Fitting a nanobody to a Verrucomicrobiales protein

This site poses a problem of mixed chemistry. Its mostly helical surface offers nonpolar side chains that favour burial, right beside charged ones that are costly to take out of water. The target is a Verruc_Plancto-restricted protein from Verrucomicrobiales, possibly a single domain of it.

Target: MQPVHFDQALRNIYNRDQRFRPEAFEFLKQALDYTVTDHEKNNAISGQHVTASQLLSGFRDLALKEFGPMAATLFEEWGITSCEDIGDMVFMLIDEGMFGKQDSDSRDDFQNIYDFQEVFVEPFLPKSAKIAR

Starting nanobody: QVQLVETGGGLVQAGGSLRLSCAASGSTFIIISMGWFRQAPGKEREFVATIKVDDGIIYYADSVKGRFTISRDNGKNMVYLQMHSLKPEDTAIYYCAALARLRTDGGPAYMYWGQGTQVTVSS

In silico complex, binder last:
């Protein structure tokens, strides 16, 4: 189900809205899976649902592990520049039936959680790089 | 496709030095960023050093700052990692990584990985 049905969902989304590359959605799905696995392991809870804050934290953690400082550049290439963008992507996948939604889930839950520059860029800056520009 | 080939790995005593090289080759492509990641036995892969092509901004993991230097050849698709003051904890498979676009017209970018080269630092 996942490879074929997910690929069709990504094509449907891209036909309607070209803001985000298909690769961005593939990574978001990976981040959700990572977050669910980490949540079950650390909290002794077998639930499959995670909050927006938990997903955004898992997204950040997985991105930094997988890509380090390349994450910011990669996300710009994919069209993701904010947590709000991640929220938009989540609801696009919900609309395609790829992600589950609880009544408590809202797009507003993705606002102002963290800043992409502060999370993906500033931890890696050398002192001279900030001054040289 | 872009192919990345690492060279320069090997066995070295603690305090020693090694220089890793990585060459990117393939069809028409534009490199956006290149760098090095490593994976020690039983650990997750971690970034070591990266360099952005357009502005030359360099990033290092805290564990290697002051000991490792990343550089690239202008006009060539080569990246280097000069490693000094090597420690046993630097033992890992070192992977070259590149963020590259396969066309010049602004097509999608992808992450590419080399096969890795072993660095072993004996105490």
């Amino acid at each position: 189900m996942q490879p074929v049905h997910f690929d069709q969902a990504l094509r449907n989304i891209y036909n309607r809205d070209q803001r985000f590359r298909p690769e961005a959605f593939e990574f978001l799905k990976q981040a959700l899976d990572y977050t669910v696995t980490d949540h079950e392991k650390n909290n002794a809870i077998s639930g499959q649902h995670v909050t927006a804050s938990q997903l955004l934290s898992g997204f950040r953690d997985l991105a930094l592990k997988e890509f380090g400082p390349m994450a910011a550049t990669l996300f710009e290439e994919w069209g993701i520049t904010s947590c709000e963008d991640i929220g938009d992507m989540v609801f696009m996948l919900i609309d395609e039936g790829m992600f589950g939604k609880q009544d408590s889930d809202s797009r507003d839950d993705f606002q102002n959680i963290y800043d992409f520059q502060e999370v993906f860029v500033e931890p890696f800056l050398p002192k001279s790089a900030k001054i040289a520009r | 496709q872009v192919q990345l080939v690492e060279t320069g790995g090997g066995l070295v005593q603690a305090g020693g030095s090694l220089r890793l090289s990585c060459a990117a080759s393939g069809s028409t492509f534009i490199i956006i960023s290149m760098g090095w990641f490593r994976q020690a036995p039983g650990k997750e892969r971690e970034f070591v050093a990266t360099i952005k092509v357009d502005d030359g901004i360099i990033y290092y993991a805290d564990s290697v700052k002051g000991r490792f230097t990343i550089s690239r050849d202008n006009g060539k698709n080569m990246v280097y990692l000069q490693m000094h003051s090597l420690k046993p904890e630097d033992t890992a498979i070192y992977y070259c990584a590149a963020l590259a676009r396969l066309r010049t017209d602004g097509g999608p970018a992808y992450m590419y990985w080399g096969q890795g080269t072993q660095v072993t630092v004996s105490s």

All structures and outcomes here are computed, and none is measured. Numbering runs sequentially along each chain, without an antibody scheme. Each trial makes replacements in the reference, the best binder so far, which changes only when a variant outranks it.

1. Q: Do Lys52Ser, Ala109Pro and Met111Ile together push predicted affinity up or down? A: Down. In the binder's CDR3, Met111 lies against the target's Phe67, Met70 and Leu74, and Ala109 against its Glu77. Lys52 in CDR2 only grazes target Thr73. The variant has no reliable placement, so its contacts are unknown. Proline's constrained backbone or isoleucine's branching could disturb CDR3, but the effects cannot be separated.

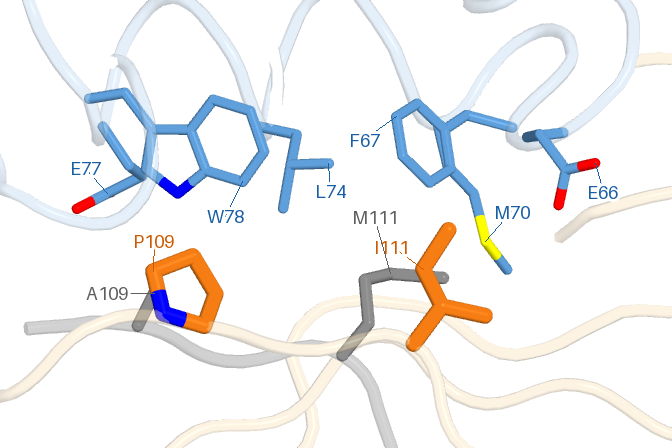
Met111Ile and Ala109Pro near target Phe67, Met70, Leu74 and Glu77, with old side chains gray, new ones orange and target residues blue. Each close-up shows one of several predicted models, with close polar atoms joined by dashes; a bond that most other predictions lack is treated as absent in the text.

2. Q: What verdict would you give Ser33Ala, Gly35Ser and Arg101Asn? A: Unfavourable; predicted binding falls. In CDR1, Ser33 rests on target Met70 and Gly35 brushes it, while CDR3's Arg101 forms a salt bridge with target Glu77. No dependable pose emerges. Short, neutral asparagine cannot reproduce that charge pair, a plausible cost, though the CDR1 replacements may contribute.

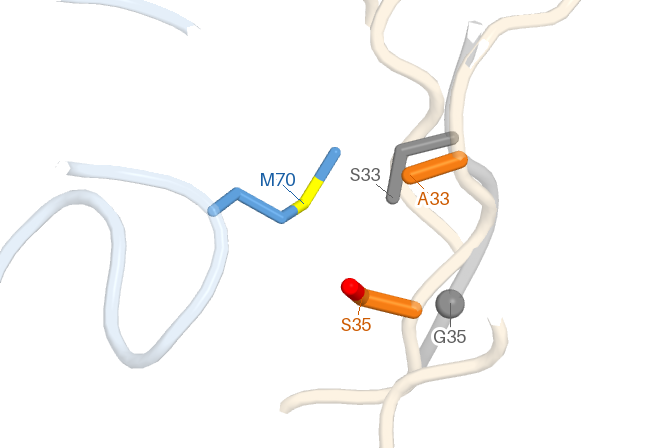
Ser33Ala and Gly35Ser beside target Met70.

3. Q: Would a variant with Ser33Arg, Tyr59Pro and Arg101Thr be predicted to lose its grip? A: Yes, its modelled grip loosens greatly, and its position becomes uncertain. Tyr59 in CDR2 covers the target's Pro69, Phe124 and Leu125, a nonpolar patch that proline is probably too small to span. Threonine gives up the charge that pairs with target Glu77, and arginine brings bulk and charge beside target Met70. Any of these could be responsible.

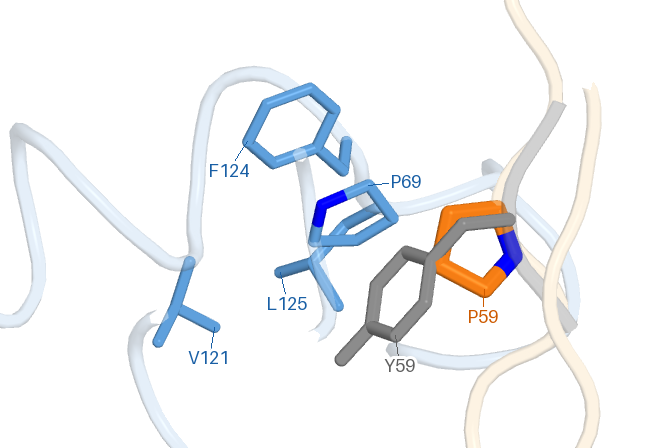
Tyr59Pro near target Pro69, Val121, Phe124 and Leu125, with the variant laid onto the earlier pose.

4. Q: Might Gly35Ala, Ala97Glu and Leu99Met be expected to make binding poorer? A: Yes, much poorer binding is expected. The binder's Gly35 and CDR3 residue Ala97 just reach target Met70, while Leu99 sits against target Thr73 and Leu74. The variant cannot be placed with confidence. Burying glutamate beside methionine seems the likeliest penalty, although the other replacements could also crowd this spot.

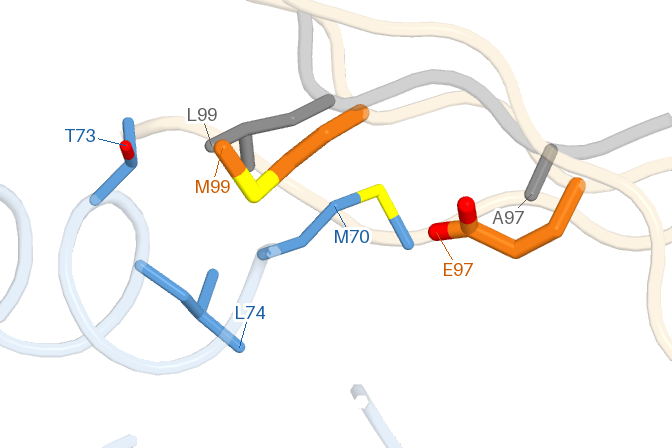
Leu99Met and Ala97Glu near target Met70, Thr73 and Leu74.

5. Q: In your opinion, do Gly106Asp, Pro108Ala and Tyr110Phe move predicted affinity up or down? A: Up, and this CDR3 variant becomes the reference. Phe110 still leans on target Glu23, without tyrosine's hydrogen bond. Ala108 only skims target Arg21 and Glu23, where proline pressed against Arg21. Asp106 comes lightly against Arg21, whereas glycine had no steady partner. Binder Ala109 gains a backbone hydrogen bond to target Trp78, though Met111 loses target Leu74. The loop may settle more comfortably, but no single replacement can claim the gain.

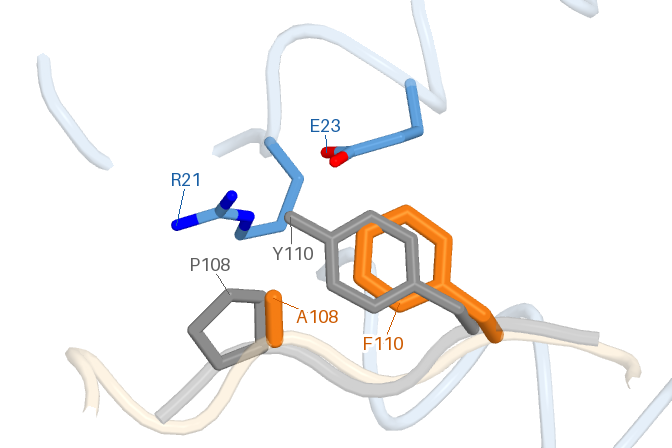
Tyr110Phe and Pro108Ala near target Arg21 and Glu23.

6. Q: How would you judge Arg101Tyr, Asp106Glu and Gly107Ile? A: Unfavourable; computed binding drops. Tyr101 lies against target Glu77 and hydrogen-bonds to it, in place of the salt bridge. Glu106 loses aspartate's light touch on target Arg21. Where Gly107 grazed Glu77, isoleucine rests on Arg21, as does the binder's Ala108. The added packing in CDR3 may not repay the lost charge pair.

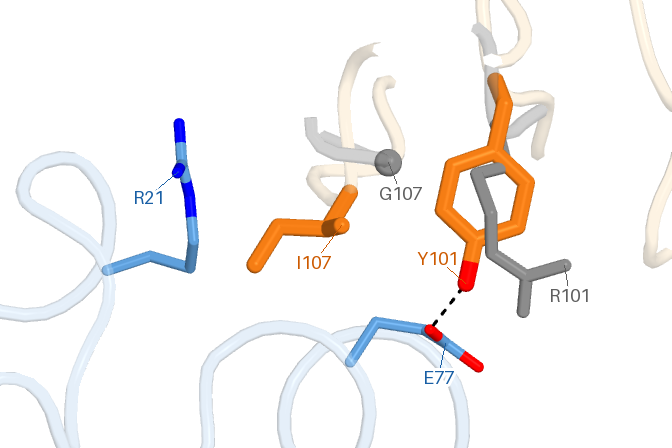
Arg101Tyr and Gly107Ile near target Arg21 and Glu77.

7. Q: If the Thr50Val variant were made, would you expect it to lose hold of the target? A: No, its hold is predicted to tighten, and it becomes the reference. In the preceding model, this CDR2 threonine meets target Met70, whereas valine also reaches target Pro69. Exchanging a hydroxyl for a methyl preserves the shape and plausibly suits these nonpolar neighbours in the present setting.

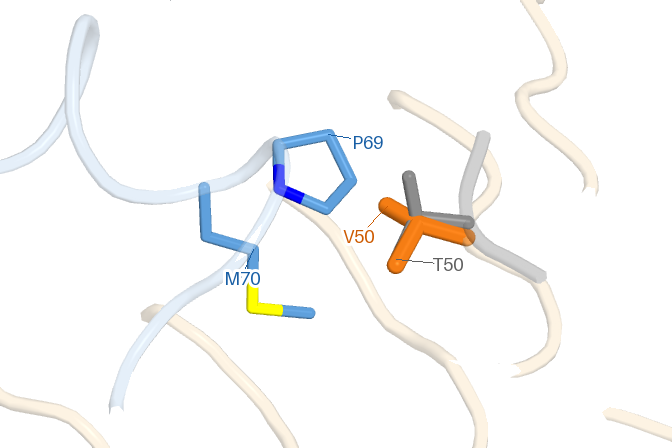
Thr50Val beside target Pro69 and Met70.

8. Q: Might the Ile32Tyr variant be expected to bind more poorly? A: Yes, far more poorly, according to the prediction. Ile32 in CDR1 nestles against target Glu77, and with tyrosine no trustworthy arrangement is found. The longer, rigid ring may not fit beside the glutamate that also pairs with the binder's Arg101.

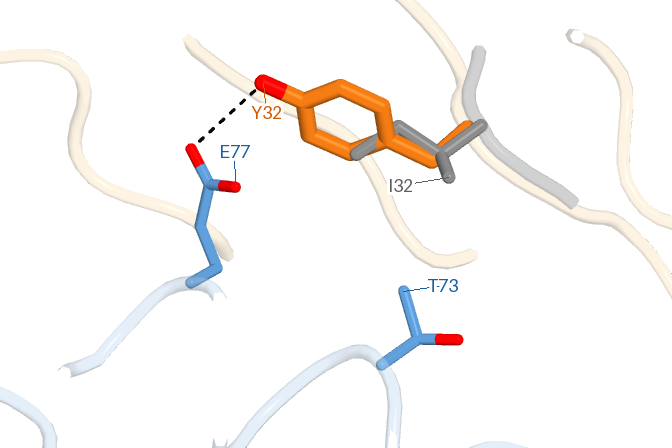
Ile32Tyr near target Thr73 and Glu77.

9. Q: Which way do Ser33Arg, Val50Ile and Asp106Leu send predicted affinity? A: Sharply down, leaving the pose unresolved. In the current reference, Asp106 forms a salt bridge with target Arg21, which leucine cannot do. Val50 sits against target Pro69 and Met70, and Ser33 lightly meets Met70, so enlarging both may overfill that space. Arg33 has now appeared in two poor variants, though never alone.

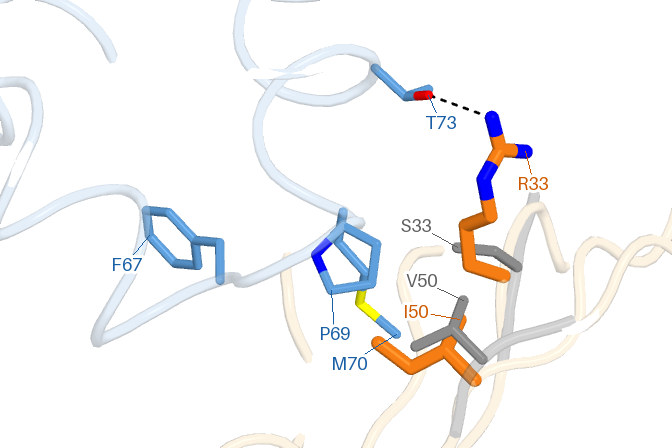
Val50Ile and Ser33Arg near target Phe67, Pro69, Met70 and Thr73.

10. Q: What is your verdict on Ala108Pro, Ala109Pro and Phe110Asn? A: Very unfavourable; modelled binding falls steeply. In CDR3, Ala108 skims target Arg21 and Glu23, and Phe110 leans on Glu23. Ala109 touches target Glu77 and hydrogen-bonds through its backbone to target Trp78. The variant finds no convincing position. The starting design accommodates Pro108, so suspicion falls more on a stiffened backbone at 109, adjacent prolines or the missing ring.

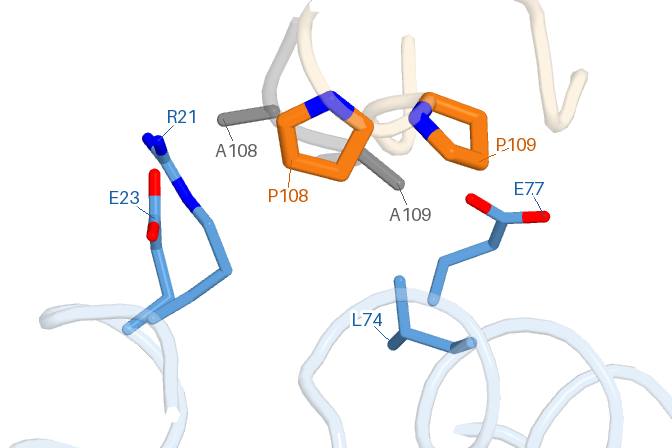
Ala109Pro and Ala108Pro near target Arg21, Glu23, Leu74 and Glu77.

11. Q: Would Leu99Asp be predicted to loosen the binder's grip? A: Yes, the computed grip weakens severely, and the docking becomes unreliable. Leu99 in CDR3 supplies a hydrocarbon surface for target Thr73 and Leu74. Aspartate probably sacrifices that packing while forcing a charge into a poorly hydrated place.

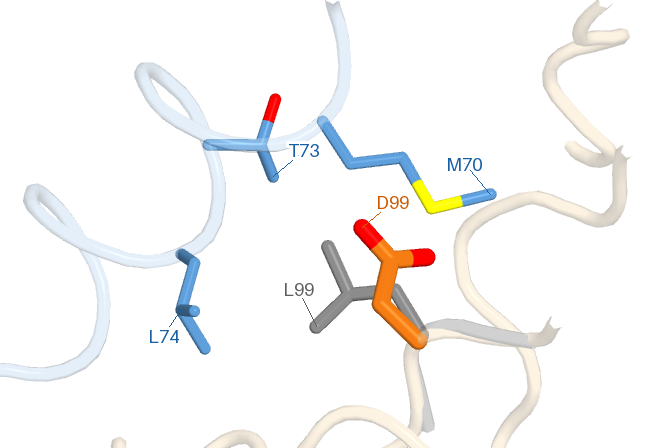
Leu99Asp near target Met70, Thr73 and Leu74, with the variant laid onto the earlier pose.

12. Q: Should Ser33Ala, Val50Thr and Met111Val be expected to give poorer binding? A: No; predicted binding is much better, and this becomes the reference. Val111 keeps methionine's contacts with target Phe67 and Met70 and regains Leu74. Binder Ala109 adds a backbone hydrogen bond to target Glu23. Ala33 brushes Met70 as serine did, and Thr50 meets Pro69 and Met70 as valine did, so that contact does not require valine. Compact Val111 may let CDR3 seat more closely, but it is not tested alone, and restoring threonine may not itself help.

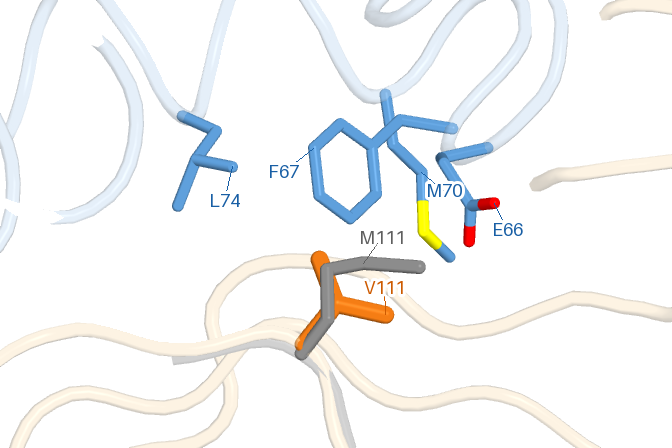
Met111Val near target Glu66, Phe67, Met70 and Leu74.

13. Q: Would you say Phe110His raises or lowers predicted affinity? A: It lowers it. Histidine lies against target Glu23 just as phenylalanine does, but nearby in CDR3, Ala109 loses its backbone hydrogen bond to Glu23 and Val111 loses target Met70. The smaller, more polar ring may support the loop less well.

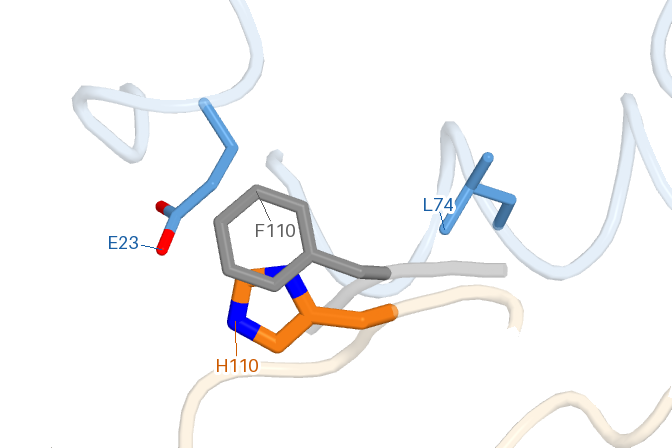
Phe110His near target Glu23 and Leu74.

14. Q: What verdict does Gly107Ser deserve? A: Neutral; predicted binding is about level, so the reference keeps glycine. Either residue makes only glancing contact with target Arg21 and Glu23. This CDR3 position appears to have room for a small polar side chain without profiting from it.

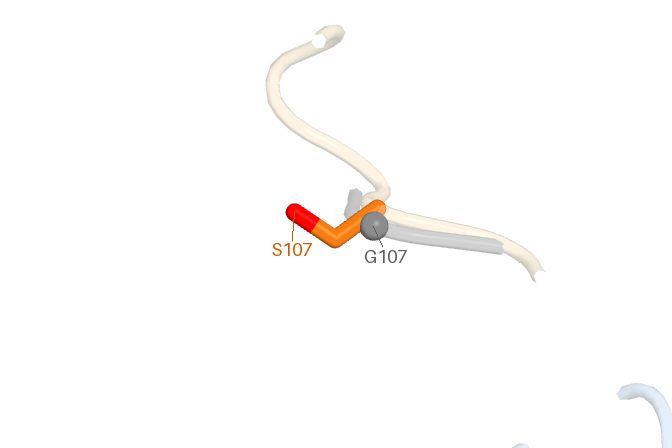
Gly107Ser, with no target residue close enough to be drawn.

15. Q: If the Arg101Phe variant were made, would it be predicted to lose its grip? A: Yes, the modelled loss is large. The CDR3 salt bridge to target Glu77 disappears and the binder adopts a different pose, with Phe101 against Pro126 and Ala129 near the target's C-terminus. Arginine's charge probably helps set the binder's orientation, which a nonpolar ring cannot do in the same way.

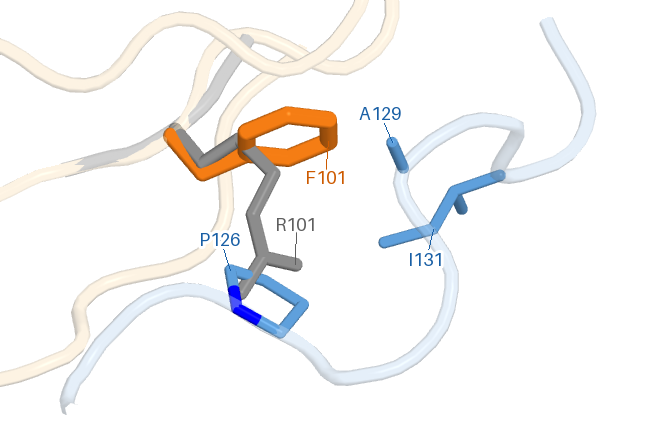
Arg101Phe near target Pro126, Ala129 and Ile131, with the old binder laid onto the new pose.

16. Q: Might Arg101Tyr on its own be expected to bind more poorly? A: Yes, far poorer binding is expected. Without the salt bridge to Glu77 the pose shifts, and Tyr101 only grazes target Ala129 and Ala132. Binder Ile32 loses Glu77, Phe47 loses Phe124, and Ala97 loses Met70. Tyrosine can hydrogen-bond to Glu77, as in trial 6, but in neither setting does it appear to substitute for a positive charge.

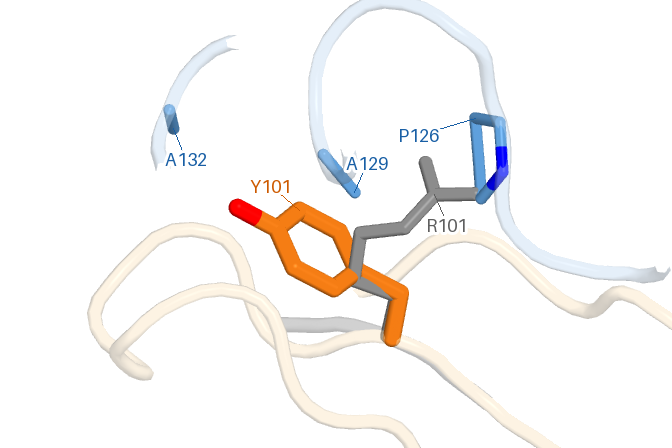
Arg101Tyr near target Pro126, Ala129 and Ala132, with the old binder laid onto the new pose.

The best design overall comes from trial 12. It carries Ser33Ala, Gly106Asp, Pro108Ala, Tyr110Phe and Met111Val, with position 50 back at threonine. Its interface is modelled with confidence, and it is predicted to bind far better than the start.

Final nanobody: QVQLVETGGGLVQAGGSLRLSCAASGSTFIIIAMGWFRQAPGKEREFVATIKVDDGIIYYADSVKGRFTISRDNGKNMVYLQMHSLKPEDTAIYYCAALARLRTDDGAAFVYWGQGTQVTVSS

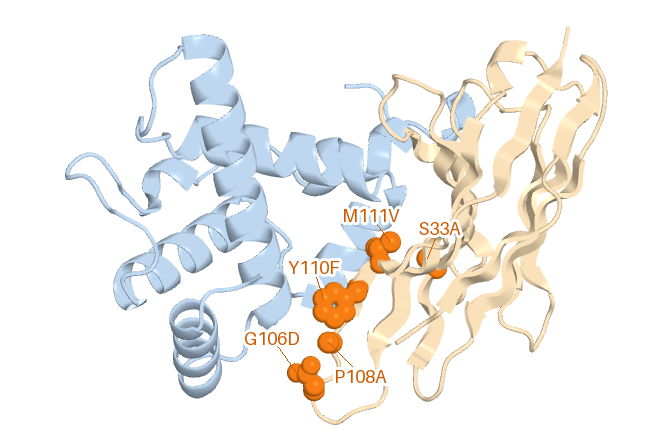
The final complex, with the target pale blue, the binder pale orange and side chains that differ from the start as orange spheres.

The predictions favour compact, uncharged side chains over the target's nonpolar centre. Binder Val111 covers Phe67, Met70 and Leu74, Leu99 meets Thr73 and Leu74, Ala97 and Ala33 sit by Met70, and threonine or valine at 50 fits Pro69 and Met70. Binder aromatics flank them, with framework Phe37 on Phe67, and Phe47 and Tyr59 on Pro69 and Phe124, although Phe37 and Phe47 are never varied.

Around this centre, the models favour complementary charges. The best supported is binder Arg101 with target Glu77, where Ile32 also rests. Binder Asp106 pairs with Arg21, and the untested Arg45 with Glu66. Phe110 suits the space beside target Glu23, while Ala109 offers backbone hydrogen bonds to Glu23 and Trp78.

Single replacements argue against an aromatic ring at 101, tyrosine at 32, aspartate at 99 and histidine at 110. Arginine at 33, glutamate at 97 and proline at 59 or 109 are also predicted risks, though that evidence comes only from combined replacements.